# Designing a minibinder against pyridoxamine 5'-phosphate oxidase

The target, pyridoxamine 5'-phosphate oxidase from Cellulomonas: MATTPDAALASVRDALAAATTRRTPFTLASLATASADGAPRSRSVILRAWDVDRAVLGIATDARSAKVREIRADPRVALVVWDDDTQVQVRLEGRAAVLEDADERRRRWDALGTRSRRGYATLAAPGTPVDPGGTPAQDDDEAAWFGRFAWVEVAVDRVDRLDLSTDPHDRVVAERDGAGWRARRVAP

The starting binder, 64 residues long: DRWEFEELIEELKEEVKKLPPEDQEDFREIIGFLEDFLEEDDLDPELLIFWINYLRREIEEAMK

The predicted pose of the binder on its target:
Amino acid sequence: MATTPDAALASVRDALAAATTRRTPFTLASLATASADGAPRSRSVILRAWDVDRAVLGIATDARSAKVREIRADPRVALVVWDDDTQVQVRLEGRAAVLEDADERRRRWDALGTRSRRGYATLAAPGTPVDPGGTPAQDDDEAAWFGRFAWVEVAVDRVDRLDLSTDPHDRVVAERDGAGWRARRVAP
Amino acid sequence: DRWEFEELIEELKEEVKKLPPEDQEDFREIIGFLEDFLEEDDLDPELLIFWINYLRREIEEAMK
């Protein structure tokens, strides 16, 4: 029995909650951004928060990174998550913004694990050329690490869930409609 | 079994160093998360292995 469109949307919302609290295959996502010349760029990111009522995902990243520059110039983004066990793909679309509130940024930083915070120790901005065979220099100044930290929020306005585990495949698209959602089954 | 995962993650770090500098930071973000996950009390080793293998493949593709 195929799931209803509303049930499929609810399952995505539940899966994003699980991905950001319990670690699931959906925790690792591909994030697509637009570069300055319009070329698409993508990379893996970790989903760290999901506010189901606002439909906002949270991502920790380096403030100096290309993805942050790209989001500031063009906020349109897409995300793809895949679960090989369930055979479900979810595509998410929306607008990203770099969080400006200092108190909330500090709270998000404090919630990171020690090893995640250490990733901000690199002195040179991502992409800065290094000598052949060299490792980028690092420091032990944790206050400076925080200065390199950005929290990115993605306000999701479109969900596209493809379930490949059934025959035929089941696909539901949902779009934000005011405070709610409009979900419908579509051709896979 | 933790030390085996630590060795696999260290191998990922060495492979990341071979990438163009602009690509390295994105992988370091993921690797830092994996290291934190390895320290969690209720570690799911199958999920960790899945992510390590996924990243190994992503790094290999980035080298091409």

The site on the target included the stretch from Arg23 to Leu28, strand residues such as Ile46 and Thr61, the helical turn around Arg115, and a long loop running through Pro126. The binder met it with its second and third helices. Every structure and outcome here was computed, with each verdict coming from a prediction and none from an experiment. Each mutant was made from, and compared with, the best design so far, called the baseline.

## The middle of helix 2

The first mutant combined K17M, E29R and L47M, and computed binding went down. The binder's Glu29 had hydrogen-bonded to the target's Thr61 and Asp62 backbone and formed a salt bridge with Lys67. Arginine traded these for a salt bridge to Asp62 and contact with Tyr120. Both methionines behaved much like the residues they replaced, making position 29 the likeliest cause.

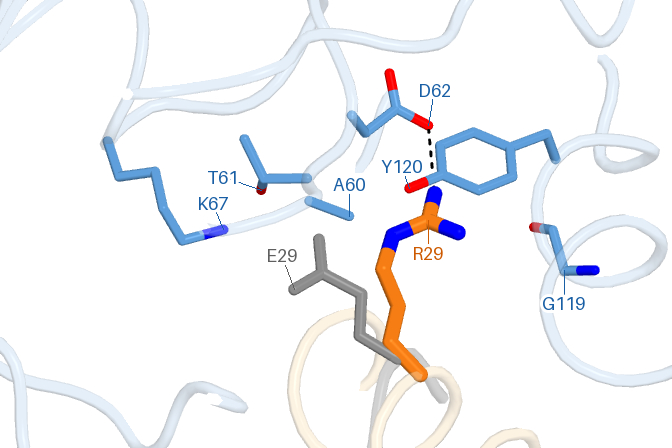
E29R near the target's Thr61, Asp62, Lys67 and Tyr120, with the old side chain gray, the new one orange and target residues blue. Dashes in these pictures mark polar contacts in a single prediction; only those that persist from model to model count as bonds in the text.

E29W with L47V brought a large predicted loss. The model could not place this binder reliably, so no new contacts could be read. Tryptophan cannot replace a carboxylate's charge, and valine has less reach than leucine, but either change could have been responsible.

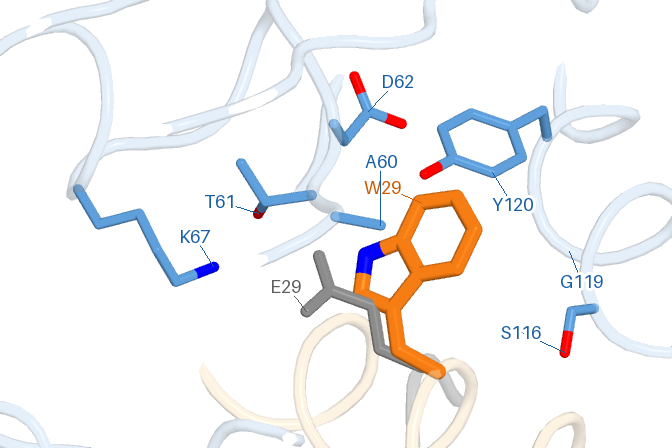
E29W with the target's Thr61, Asp62, Lys67 and Tyr120.

With F33W and E35V, predicted affinity was far lower. The binder's Trp33 kept phenylalanine's contacts with the target's Arg23, Thr27 and Ile46, while Val35 gave up a salt bridge to the target's Arg115. The binder's Glu29 also lost its hold on Thr61, suggesting that the larger ring may have displaced the helix.

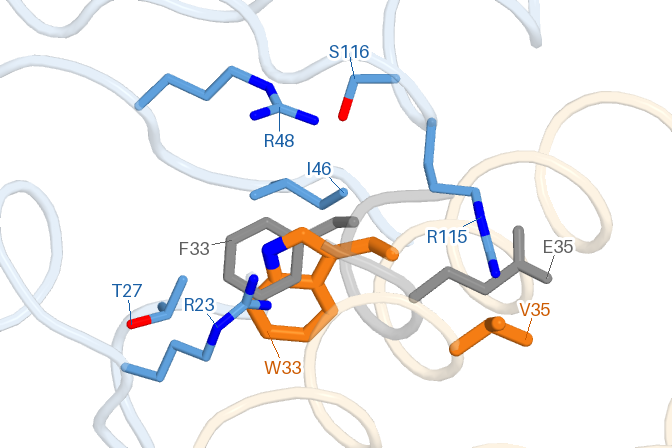
F33W and E35V with the target's Arg23, Thr27, Ile46 and Arg115.

F33R and E40D made a mutant much less likely to bind, by the model. The binder's Arg33 found hydrogen bonds to the target's Ser116 backbone and Tyr120, but sat close to Arg48, another positive charge. At binder position 40, the shorter aspartate lost the salt bridge to the target's Arg23. Both changes plausibly worsened the electrostatics.

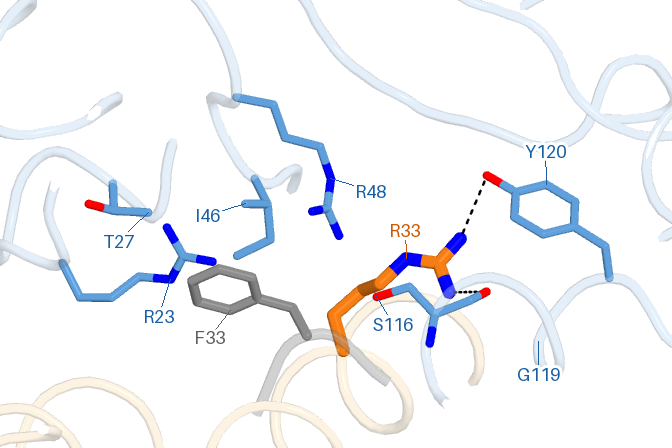
F33R with the target's Ile46, Arg48, Ser116 and Tyr120.

Computed binding fell sharply with E29T and E35I. The binder's Thr29 only grazed the target's Ala60, apparently too short to reach glutamate's partners. Ile35 still lay against the target's Arg115 but could not pair with its charge, so the mutant had shed acidic contacts in two places.

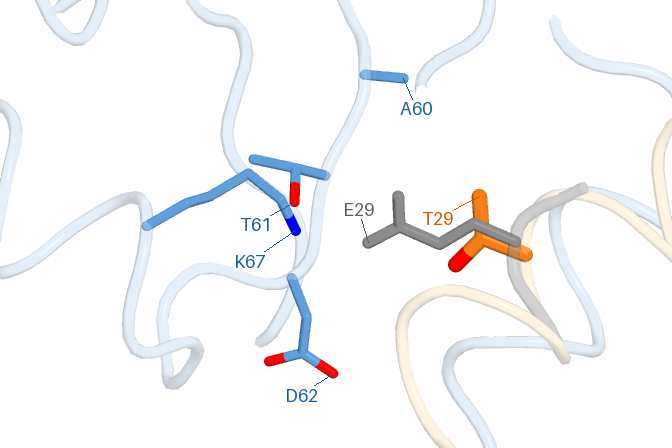
E29T with the target's Ala60, Thr61, Asp62 and Lys67.

## The face against the target's Arg23 to Leu28

F37Y with W51Y gave a predicted gain. The binder's Tyr37 rested on the target's Arg23 as phenylalanine had. On helix 3, Trp51 had touched the target's Thr27 and Leu28, whereas Tyr51 lay against Thr24 and Leu28 and hydrogen-bonded to the Thr24 backbone. That bond was a plausible source of the gain, though neither change was tested alone. Both entered the baseline.

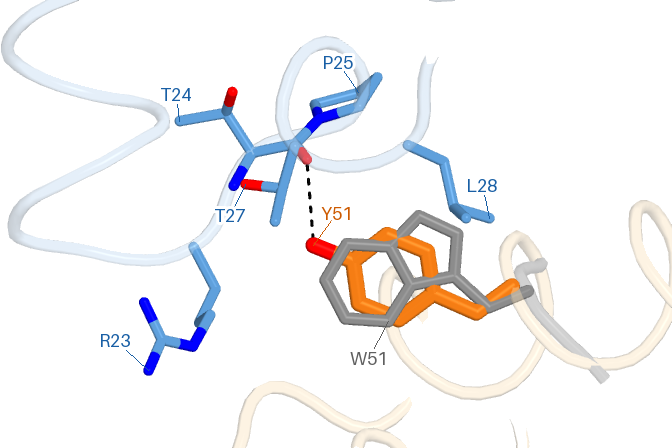
W51Y with the target's Thr24, Thr27 and Leu28.

Predicted affinity was lower after E40D and L47N. The binder's Asp40 again failed to bridge to the target's Arg23. Its Leu47 had covered the target's Arg23, Thr24 and Pro25, while asparagine offered only a hydrogen bond to the Arg23 backbone. This was probably poor payment for the lost nonpolar contact and charge pair.

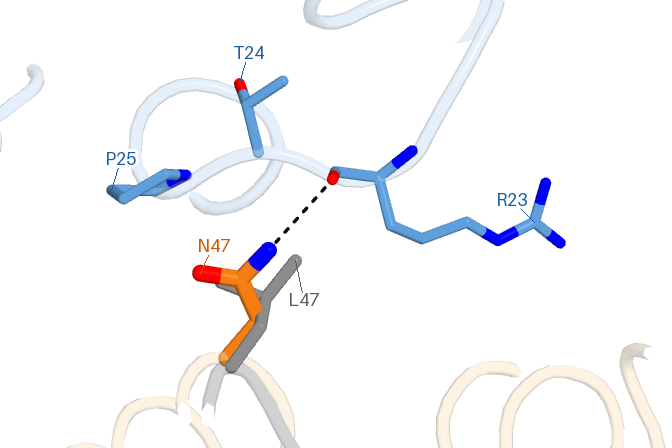
L47N with the target's Arg23, Thr24 and Pro25.

The combination of F33T, E35D and L47G sent computed binding far down, and no dependable bound arrangement emerged. Two sizeable hydrophobic side chains that had faced the target's Arg23 were cut back together, and glycine also tends to destabilize helices. The individual contributions could not be separated.

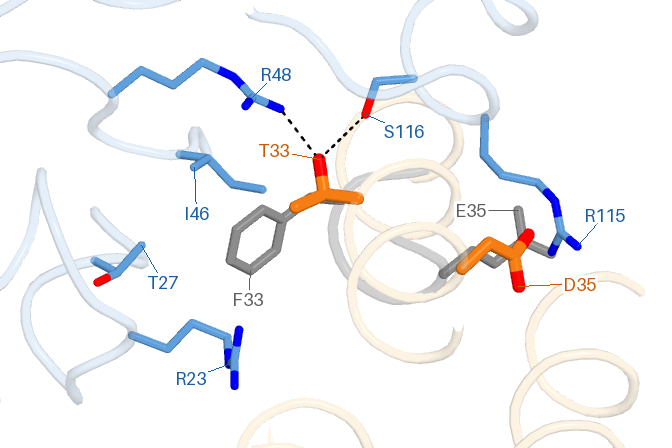
F33T and E35D with the target's Arg23, Thr27, Ile46 and Arg115.

E25D with F33Q left predicted affinity about level, and neither was kept. The binder's Gln33 stayed against the target's Ile46 and replaced the ring's other contacts with hydrogen bonds to Arg48 and the Ala60 backbone. The binder's Asp25 lost a salt bridge to the target's Lys67 but escaped the like charge of Asp62. Gains and losses may have cancelled, but an aromatic ring at 33 was evidently dispensable in this pairing.

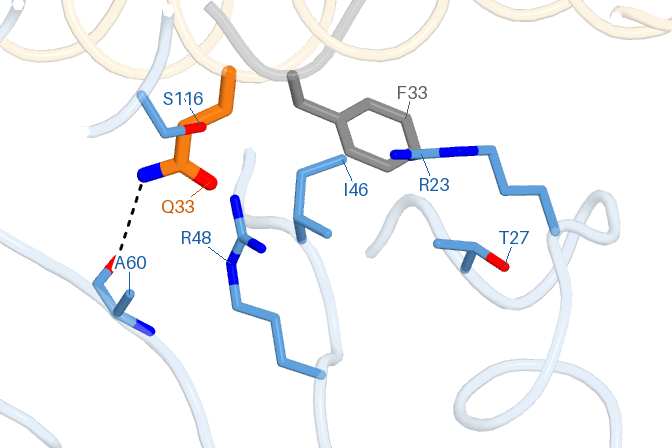
F33Q with the target's Ile46, Arg48 and Ala60.

## Helix 2 against the target's Arg115 and Asp62

A large predicted loss followed E35Y and D36Y. The binder's Asp36 had hydrogen-bonded to the backbone of the target's Thr114, Arg115 and Ser116, and to the Ser116 side chain. A small carboxylate suits such a turn, where backbone NH groups can point toward it. Tyr36 made none of these bonds, and both tyrosines merely brushed the target.

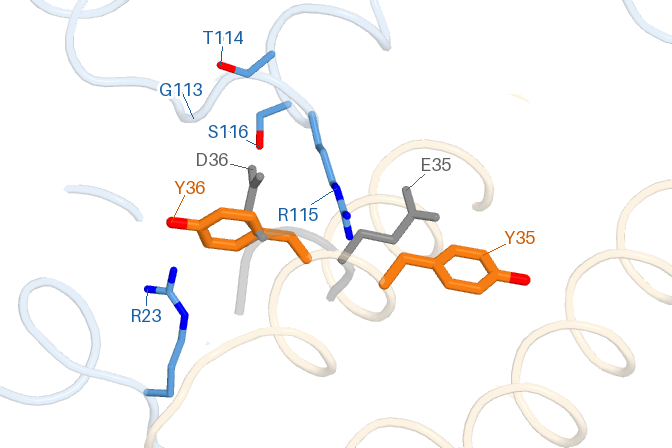
D36Y and E35Y with the target's Arg23 and Gly113 to Ser116.

E25Q with G32A raised computed binding. The binder's Gln25 kept its contact with the target's Pro126 and no longer held a negative charge near Asp62, though it gave up the Lys67 salt bridge. Ala32 settled against the target's Arg115, which glycine had scarcely reached, and alanine also favors a helix. Either effect could have helped, and both changes joined the baseline.

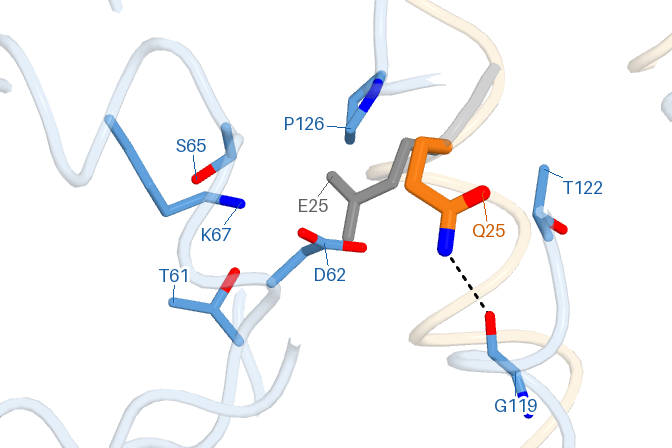
E25Q with the target's Asp62, Lys67 and Pro126.

The mutant carrying E29K, E39Q and E40K was less likely to bind, by the model. Like arginine before it, the binder's Lys29 paired with the target's Asp62 and abandoned Thr61 and Lys67. Lys40 lost the bridge to the target's Arg23. The binder's Glu39 had been making little contact, so the two charge reversals were the stronger suspects.

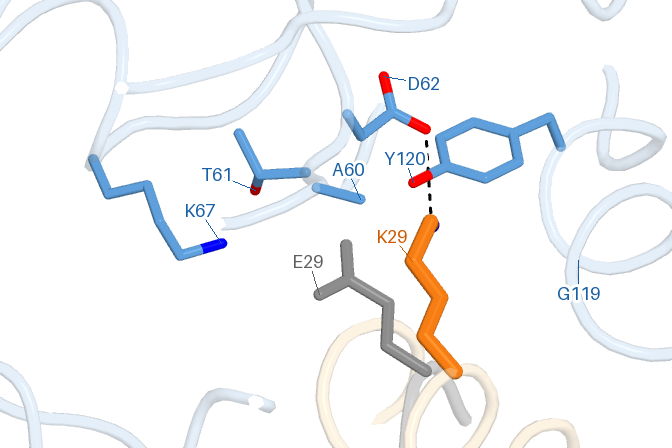
E29K with the target's Thr61, Asp62, Lys67 and Tyr120.

## The target's long loop and the central strands

P21Q and E35W produced no clear predicted gain or loss, and the baseline stood. The binder's Gln21 remained beside the target's Gly127, exchanging Pro129 for Val130. Trp35 lay against the target's Arg115 without a salt bridge. This hinted that earlier losses involving position 35 owed more to the accompanying changes.

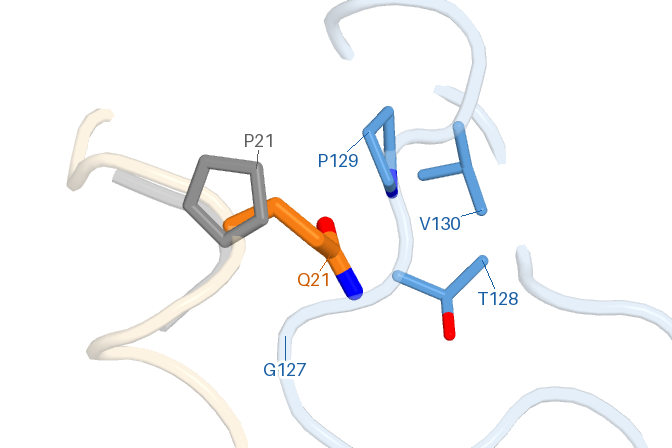
P21Q with the target's Gly127, Pro129 and Val130.

Computed binding dropped with E29I and L47K. The binder's Ile29 touched the target's Thr61, Asp62 and Tyr120 but formed no hydrogen bond or salt bridge, suggesting that filling this space was not enough. Lys47 stayed on the target's Thr24 and Pro25 but left Arg23, whose charge may have repelled it.

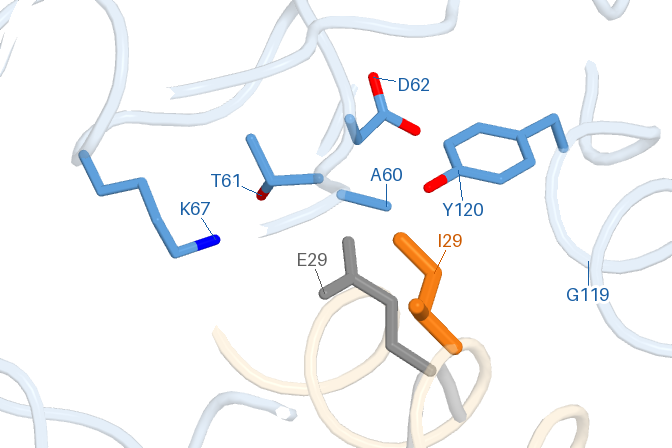
E29I with the target's Thr61, Asp62, Lys67 and Tyr120.

With W3A, K18Y and I30V, predicted affinity was higher. On helix 1, Tyr18 reached the target's Pro132 and Gly133, where lysine had made no lasting contact, and the binder's Lys17 gained a backbone hydrogen bond to Gly133. Val30 kept the target's Leu28, Ser44 and Ile46, losing only Val45, while position 3 stayed out of the interface. The added loop contact was the most evident explanation, though it was not isolated. All three changes were carried forward.

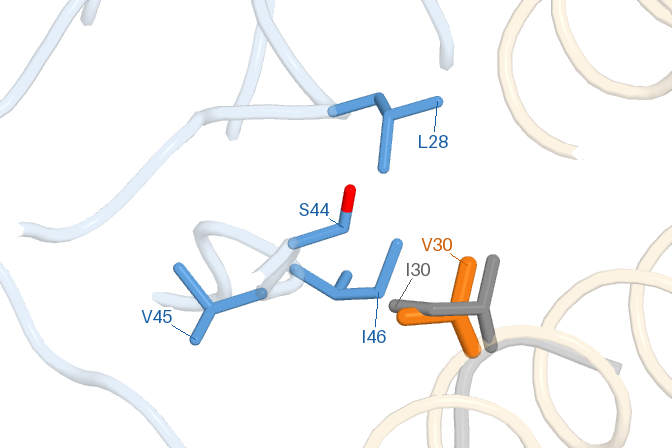
I30V with the target's Leu28, Ser44, Val45 and Ile46.

Q25K, F33M and Y37L together gave a predicted loss. The binder's Lys25 gained a salt bridge to the target's Asp62, Met33 lost touch with Thr27, and Leu37 stayed on Arg23. Meanwhile the binder's unchanged Glu29 lost its hydrogen bonds to the target's Thr61 and Asp62 and paired with Arg48. That rearrangement may have outweighed the new charge pairs.

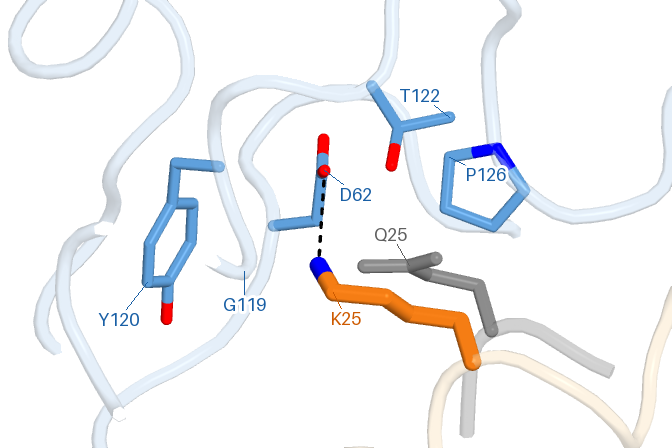
Q25K with the target's Asp62, Gly119 and Pro126.

P21L, E29H and D36Q left the binder less likely to bind, by the model. Its Leu21 shifted to the target's Ala124 and Thr128, and His29 hydrogen-bonded to Asp62 but lost Thr61 and Lys67. Gln36 preserved the bonds to the target's Thr114 and Arg115 backbone but not those to Ser116. Neutral polar residues appeared to imitate the two carboxylates only partly.

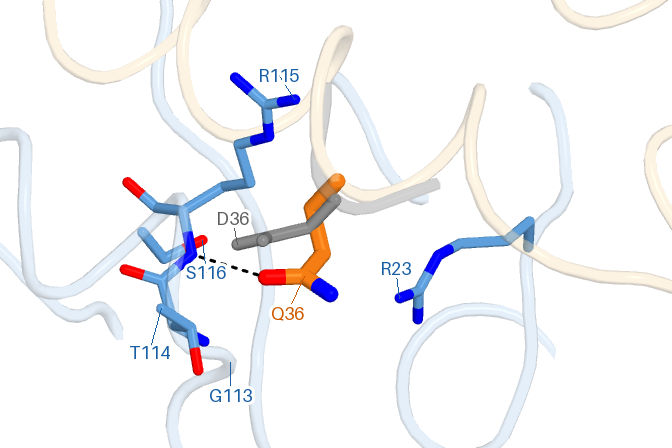
D36Q with the target's Gly113, Thr114, Arg115 and Ser116.

E35D with Y54R left computed binding essentially unchanged, and neither was adopted. The binder's Asp35 touched the target's Arg115 without a salt bridge. Arg54 kept tyrosine's contact with the target's Leu28 and added hydrogen bonds to that residue's backbone and to Ser30. Either these effects offset each other or both were minor.

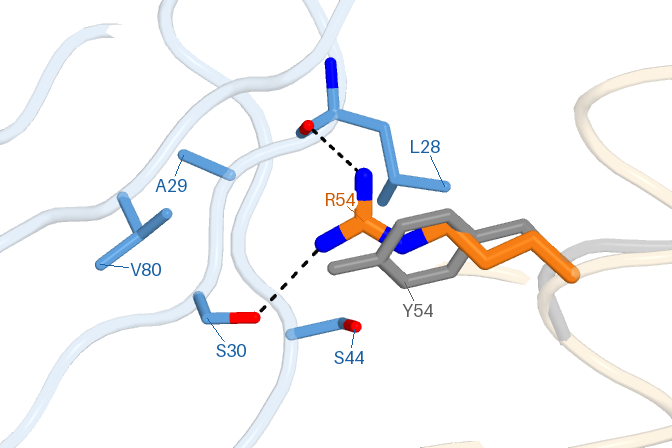
Y54R with the target's Leu28 and Ser30.

## The whole interface

The best design carried W3A, K18Y, E25Q, I30V, G32A, F37Y and W51Y. Its predicted binding was far above that of the start, and its interface was modelled with confidence.

Its sequence: DRAEFEELIEELKEEVKYLPPEDQQDFREVIAFLEDYLEEDDLDPELLIFYINYLRREIEEAMK

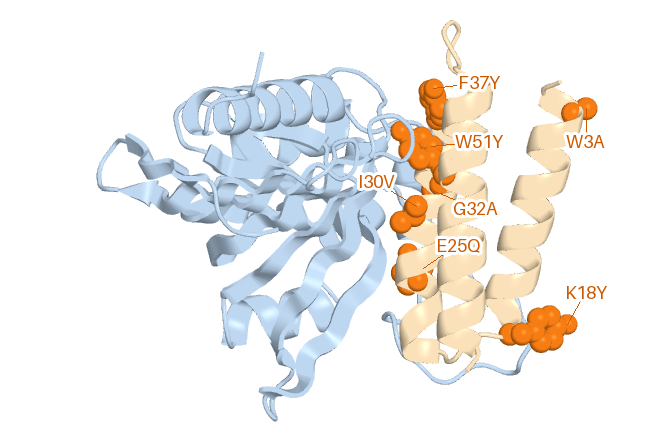
The final complex, with the target pale blue, the binder pale orange and side chains that differ from the start as orange spheres.

The predictions favored two acidic anchors on the binder's helix 2: Glu29, facing the target's Thr61, Asp62 and Lys67, and Asp36, facing the turn from Thr114 to Ser116. Every mutant replacing either lost computed binding, though always with other changes present. The same held for the binder's Leu47 and Glu40, which suggested a nonpolar side chain over the target's Thr24 and Pro25 and an acid long enough to reach Arg23.

Around these, the model favored a binder with Tyr51 at the target's Thr24, Tyr18 at Pro132 and Tyr37 at Arg23. It also favored neutral Gln25 near the target's Asp62, small Ala32 against Arg115 and compact Val30 on the strands. Binder position 33 suited phenylalanine, with glutamine tolerated in one pairing, while positions 21, 35 and 54 showed some latitude. The predictions argued against bulky rings at binder positions 29 and 36, positive charge at 29, 33, 40 or 47, and new contacts bought at the expense of the anchors' hydrogen bonds.